# Side-chain replacements in a minibinder against RNA polymerase subunit omega

The target is the bacterial DNA-directed RNA polymerase subunit omega.

Target sequence: MARITVEDCLARIGDDNRFALVHLAVERIRQHRNGEPFLVEGKNKEIVMTLREIAAGKVSFDNIFDLPEQRRAQQEAEAAAATETEPENGEEAA

Starting binder sequence: SNPNSPEARQIARELRMFRMLKRLVREYIRRMERNPRASQRLLDFLREILRELKDAERDLEAQ

Folding the sequences together gives this model.
């Protein structure tokens, strides 16, 4: 779905949720201003890039508050796997 | 010279998106201004977003 747009997003969630789209964009912009990278490619300014993230389905109400921690945990797990494969899996001595 | 180029079509889509979102943000601001329980931080942020949308629209039209 290379053609996912804001209109496609609204069609999926319905007209009654149009303000939710604004709210979602606001939260994602806050995250980007705190250092989160964009999940899509492009040379667009912050707001357009954020809209493209939402239209692509990479940012949604289902994941918006979890994205920073999921990305960081994934990066830490990948770094740990690359150098060492003994993550703490709770109490092994028990 | 080809108004149907992929780049020209992308610019047209982005302009429509900016204009639509500008209308949505403006309407959302009006609703929050009428609600005394609305977050002032969110309202101030929406006003900033509206300004940035206007700037993005202007920049894209200049290309």
């Amino acid at each position: 779905m290379a053609r996912i747009t804001v209109e496609d997003c609204l069609a999926r969630i319905g007209d009654d949720n149009r303000f939710a789209l604004v709210h979602l964009a606001v939260e994602r912009i806050r995250q980007h201003r705190n250092g989160e990278p964009f999940l899509v490619e492009g040379k667009n300014k912050e707001i357009v890039m954020t809209l493209r993230e939402i239209a692509a389905g990479k940012v949604s109400f289902d994941n918006i508050f979890d994205l920073p921690e999921q990305r960081r945990a994934q990066q830490e797990a990948e770094a740990a796997a690359a150098t060492e494969t003994e993550p703490e899996n709770g109490e092994e001595a028990a | 010279s080809n108004p149907n180029s992929p780049e020209a079509r992308q610019i047209a889509r982005e302009l429509r998106m900016f204009r639509m979102l500008k209308r949505l943000v403006r309407e959302y601001i009006r609703r929050m201004e009428r609600n005394p329980r609305a977050s002032q931080r969110l309202l101030d942020f929406l006003r900033e977003i509206l300004r940035e949308l206007k700037d993005a629209e202007r920049d894209l039209e200049a290309q």

All structures and binding effects described here are inferred by computation rather than measured.

## Round 1. Binder positions 27 and 45

The starting design, as parent, receives tyrosine in place of both Glu27, which touches target Phe19, and Phe45, which lies against target Val26, Ile29, Arg30 and Arg33. Computationally, this variant binds less well, and the parent is kept. It cannot be placed reliably on the target, so no contacts explain the loss, and neither replacement can be blamed alone.

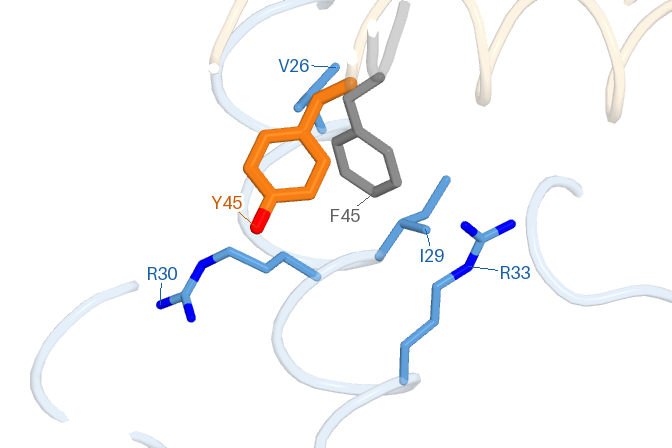
Tyrosine (orange) in place of binder Phe45 (gray), with target Val26, Ile29, Arg30 and Arg33 (blue). Dashes in these pictures mark polar contacts in a single prediction; the text follows the consensus of the predictions, so the two can differ.

## Round 2. Binder position 14

Aspartate stands in place of Glu14, which hydrogen-bonds to Asn44 in a target loop. Predicted binding goes up, and the variant becomes the parent. Asp14 forms a salt bridge with target Arg52 instead, while binder Leu21 gains contact with target Leu21 and Val22. The shorter acid probably positions its charge better and lets the first helix settle against the target.

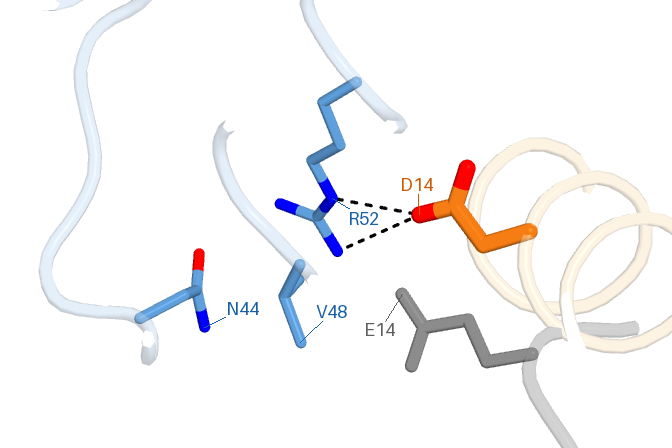
Aspartate in place of binder Glu14, with target Asn44, Val48 and Arg52.

## Round 3. Binder positions 18 and 52

Tryptophan in place of Phe18 accompanies proline in place of Glu52. Phe18 touches target Val48 and Leu51; Glu52 pairs with target Arg33, touches Ile47 and lies near the like-charged Glu46. The predicted consequence for complex formation is a large loss, and the parent stays. No dependable bound structure emerges. Proline may disrupt the second helix and tryptophan may crowd the interface, but their effects are not separated.

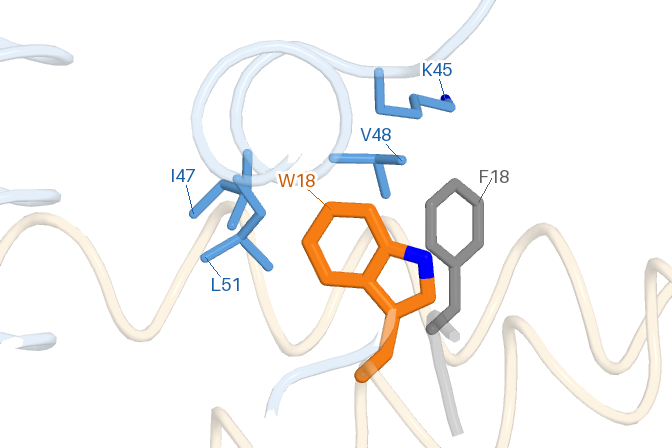
Tryptophan in place of binder Phe18, with target Lys45, Ile47, Val48 and Leu51.

## Round 4. Binder positions 27 and 45

Here methionine in place of Glu27 and arginine in place of Phe45 are examined. The old residues meet target Phe19 and the target patch of Val26, Ile29, Arg30 and Arg33, respectively. Modelled binding is greatly diminished, and both replacements are dropped. The bound arrangement is uncertain. A positive charge beside two target arginines is a plausible cause, although methionine may contribute.

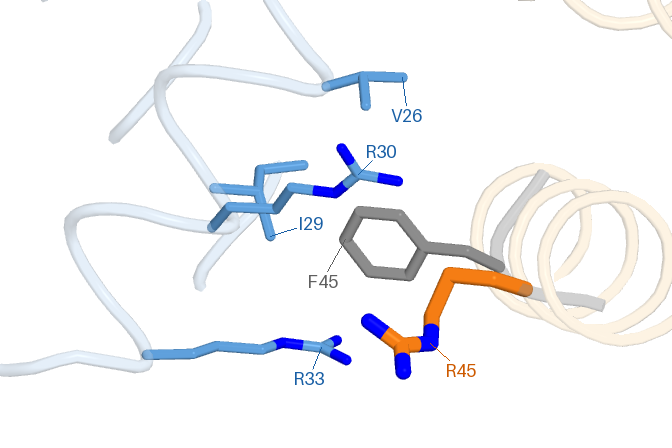
Arginine in place of binder Phe45, laid onto the parent's pose, with target Val26, Ile29, Arg30 and Arg33.

## Round 5. Binder position 17

This round puts tryptophan in place of Met17, which contacts target Leu51 and Ala55. The binding prediction is essentially no change, so methionine remains. The ring reaches target Leu21, Leu51, Ile54 and Ala55, and Trp17 hydrogen-bonds to the Leu51 backbone. The site evidently has room, but the added contacts bring no clear benefit.

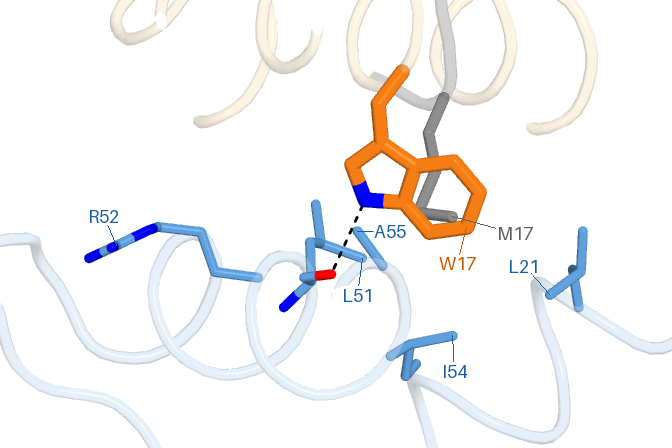
Tryptophan in place of binder Met17, with target Leu21, Leu51, Arg52, Ile54 and Ala55.

## Round 6. Binder position 21

The binder takes methionine in place of its Leu21, which rests on target Leu21, Val22 and Leu51. The replacement is predicted to make it a stronger binder and is carried forward. Met21 touches the same residues, while binder Met17 loses contact with target Ala55. The contacts alone do not explain the gain; flexible, unbranched methionine may simply fit this hydrophobic surface better.

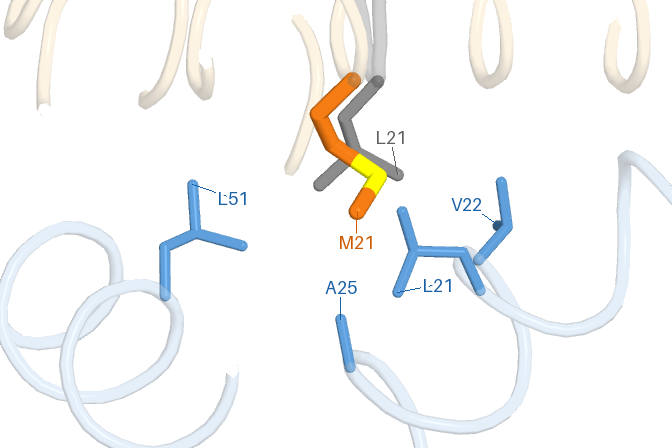
Methionine in place of binder Leu21, with target Leu21, Val22, Ala25 and Leu51.

## Round 7. Binder positions 18 and 31

Valine in place of Phe18 is combined with glutamate in place of Arg31. Phe18 lies against target Val48 and Leu51; Arg31 pairs with target Asp16 and touches Phe19, but sits near the target's positive Arg18. Computationally, this variant binds far better and becomes the parent.

Glu31 forms a salt bridge with target Arg18 and keeps the Phe19 contact. Val18 only grazes its predecessor's partners, and binder Asp14 now meets target Val48. Turning repulsion into attraction is a likely explanation, but reduced crowding at position 18 may also matter, and neither replacement is tested alone.

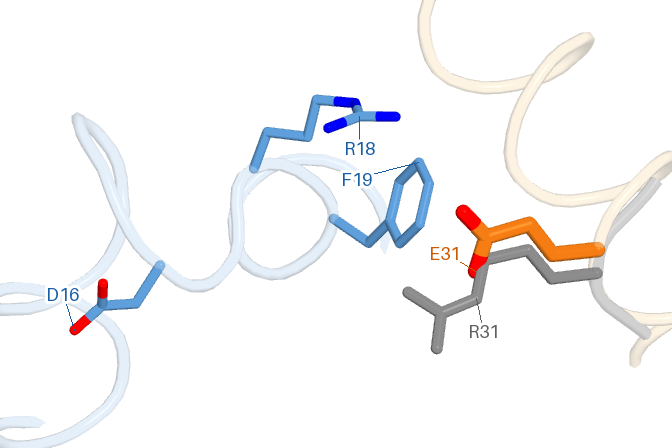
Glutamate in place of binder Arg31, with target Asp16, Arg18 and Phe19.

## Round 8. Binder position 42

Phenylalanine stands in place of Leu42, which scarcely reaches target His23 and Val26. Predicted binding holds about level, and the parent is retained. The ring packs against both residues, but binder Phe45 loses target Arg30 and binder Ile49 loses target Ile29. These changes may offset each other.

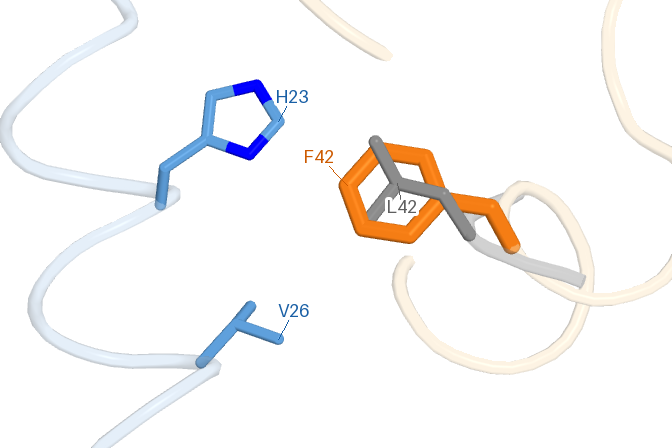
Phenylalanine in place of binder Leu42, with target His23 and Val26.

## Round 9. Binder position 28

Valine is tried in place of Tyr28, which touches target Phe19, Val22 and His23 and hydrogen-bonds to the histidine. The computed effect on complex formation is negligible, and tyrosine stays. Val28 keeps the Phe19 and Val22 contacts, while binder Asp59 gains packing against target Lys45. The hydrogen bond therefore seems dispensable.

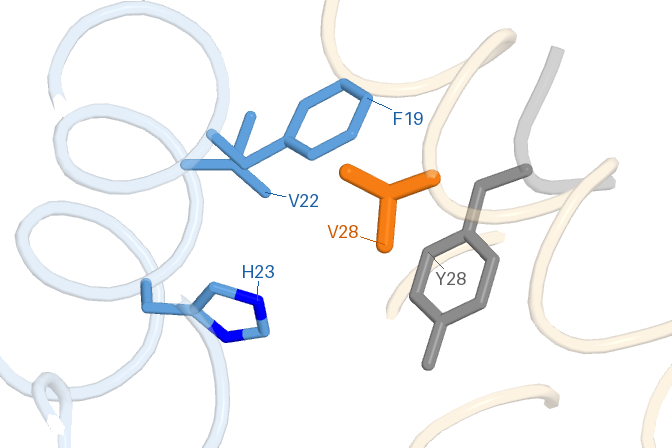
Valine in place of binder Tyr28, with target Phe19, Val22 and His23.

## Round 10. Binder position 27

Here alanine is examined in place of Glu27, which pairs with target Arg18 and touches Phe19. Modelled binding is largely unaffected, and the parent stands. Ala27 still meets Phe19, and binder Asp59 packs against target Lys45. The lost salt bridge may matter little because binder Glu31 also engages Arg18.

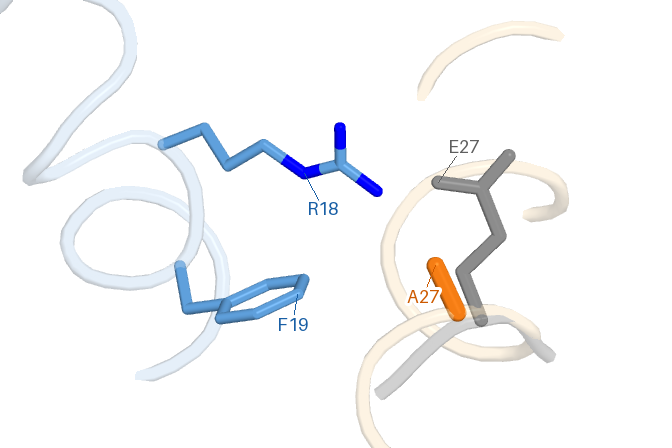
Alanine in place of binder Glu27, with target Arg18 and Phe19.

## Round 11. Binder positions 45 and 49

Isoleucine in place of Phe45 comes with valine in place of Ile49. Phe45 covers target Val26, Ile29, Arg30 and Arg33, and Ile49 touches Ile29. The binding prediction is about the same, and neither replacement is kept. Ile45 retains only target Val26, Val49 just brushes target Ile29 and Ile47, and binder Asp59 adds packing on target Lys45. Hydrophobic character may matter more than size at position 45, which would fit the losses in the paired variants carrying the more polar tyrosine or arginine.

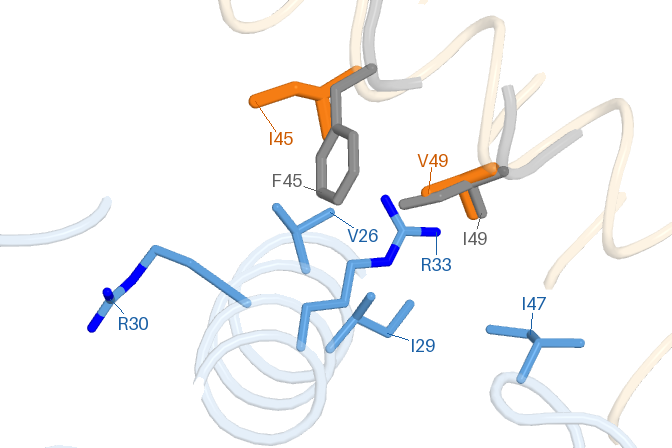
Isoleucine and valine in place of binder Phe45 and Ile49, with target Val26, Ile29, Arg30, Arg33 and Ile47.

## Round 12. Binder positions 42 and 52

The binder receives tyrosine in place of Leu42, which skims target His23 and Val26, and leucine in place of Glu52, which pairs with target Arg33 near Glu46. The pair is expected to leave it neither stronger nor weaker, so the parent continues. Tyr42 packs against both its neighbours and hydrogen-bonds to His23, while Leu52 meets target Ile47. New packing and relief of repulsion may balance the lost salt bridge.

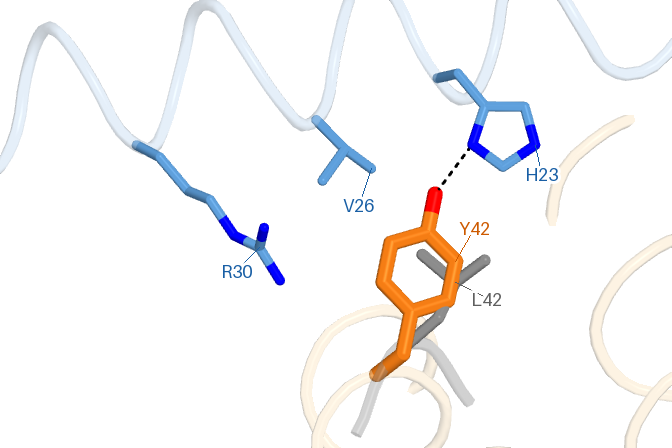
Tyrosine in place of binder Leu42, with target His23, Val26 and Arg30.

## Round 13. Binder positions 10 and 14

Glutamate in place of Gln10 accompanies glutamine in place of Asp14. Gln10 touches target Arg52, while Asp14 forms a salt bridge with it and contacts target Val48. Computationally, the variant binds comparably to the parent and is set aside. Glu10 hardly reaches Arg52, and Gln14 keeps only Val48. The salt bridge thus appears inessential in this setting, although the new acid may compensate at longer range.

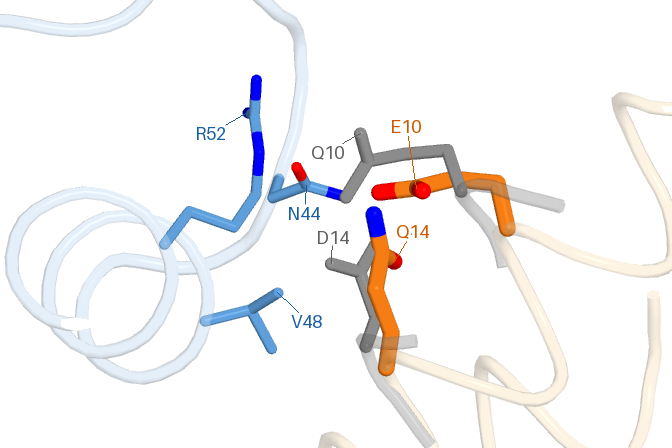
Glutamate and glutamine in place of binder Gln10 and Asp14, with target Asn44, Val48 and Arg52.

## Round 14. Binder position 28

Lysine stands in place of Tyr28, which contacts target Phe19, Val22 and His23. Predicted binding stays roughly where it is, and the parent is unchanged. Lys28 touches only Phe19, presumably through its aliphatic stem. As with valine, this suggests that the position does not require a ring.

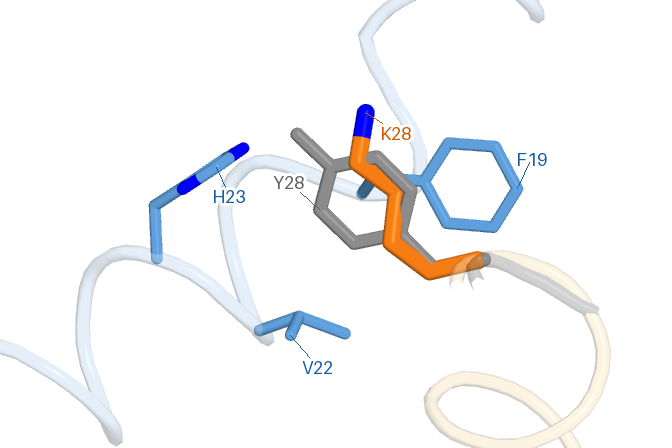
Lysine in place of binder Tyr28, with target Phe19, Val22 and His23.

## Round 15. Binder position 46

Tyrosine is introduced in place of Leu46, which makes only marginal contact with target Val22 and Val26. No appreciable difference in complex formation is predicted, and leucine remains. Tyr46 rests on both valines, and binder Met17 and Asp59 gain packing on target Ala55 and Lys45, respectively. However, binder Tyr28 loses target Val22 and binder Phe45 loses target Arg33, so packing seems merely redistributed.

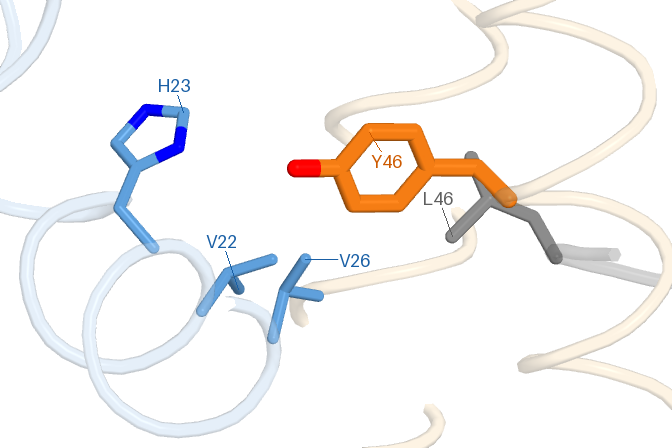
Tyrosine in place of binder Leu46, with target Val22, His23 and Val26.

## Round 16. Binder position 56

Here glutamate is examined in place of Ala56, which lightly touches target Lys45, Ile47 and Val48. Modelled binding is little affected, and the parent is kept. Glu56 lies against Lys45 and Val48, and binder Glu52 gains contact with target Ile47. The new acid forms no salt bridge with the lysine, which may limit its value.

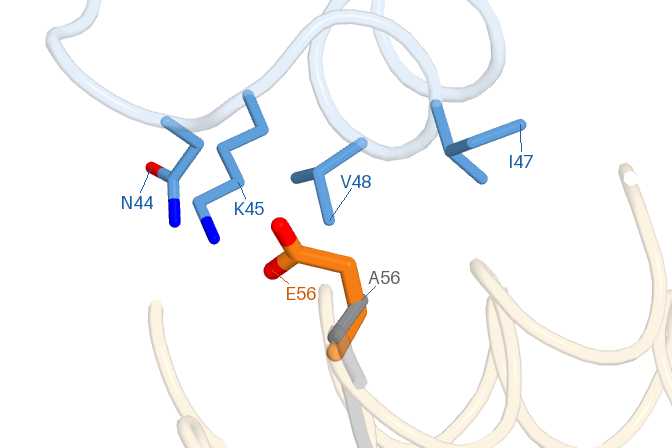
Glutamate in place of binder Ala56, with target Asn44, Lys45, Ile47 and Val48.

## The best design and the target's preferences

The best design is that of round 7, predicted to bind far better than the start. It carries aspartate in place of Glu14, valine in place of Phe18, methionine in place of Leu21 and glutamate in place of Arg31.

Final binder sequence: SNPNSPEARQIARDLRMVRMMKRLVREYIREMERNPRASQRLLDFLREILRELKDAERDLEAQ

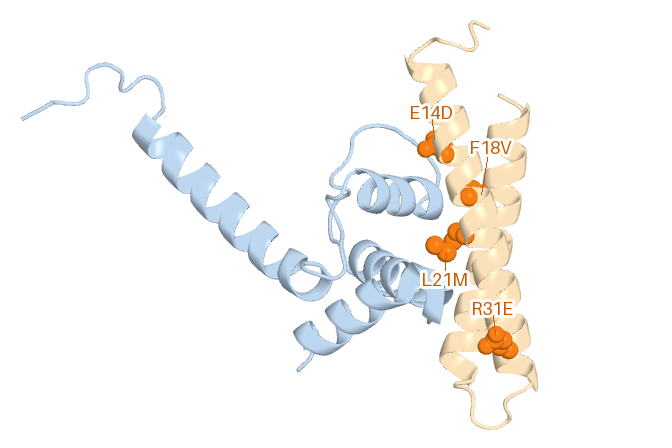
The final complex, with the target pale blue, the binder pale orange and side chains differing from the start as orange spheres.

The predictions favor a hydrophobic centre bordered by acids that face the target's basic residues. On the binder's first helix, Met17, Met21, Leu24 and Val25 cover target Leu21, Val22 and Leu51, with methionine preferred over leucine at position 21. On the second, Phe45, Ile49 and Leu53 cover target Val26, Ile29 and Ile47; smaller nonpolar residues are tolerated at 45 and 49.

Around this centre, the predictions favor aspartate over glutamate at binder position 14, facing target Arg52, and glutamate at 31, facing target Arg18, together with a small valine at 18. Binder Glu48 and Glu52 pair with target Arg33, and binder Asp59 with target Lys45, though not every salt bridge is needed. Binder positions 27 and 28 accept other side chains that still touch target Phe19, and extra bulk at 17, 42, 46 or 56 brings no predicted advantage.

The predictions argue against polar or positive residues at binder position 45, proline within the second helix and tryptophan at 18, with the reservation that each was tested only alongside another replacement.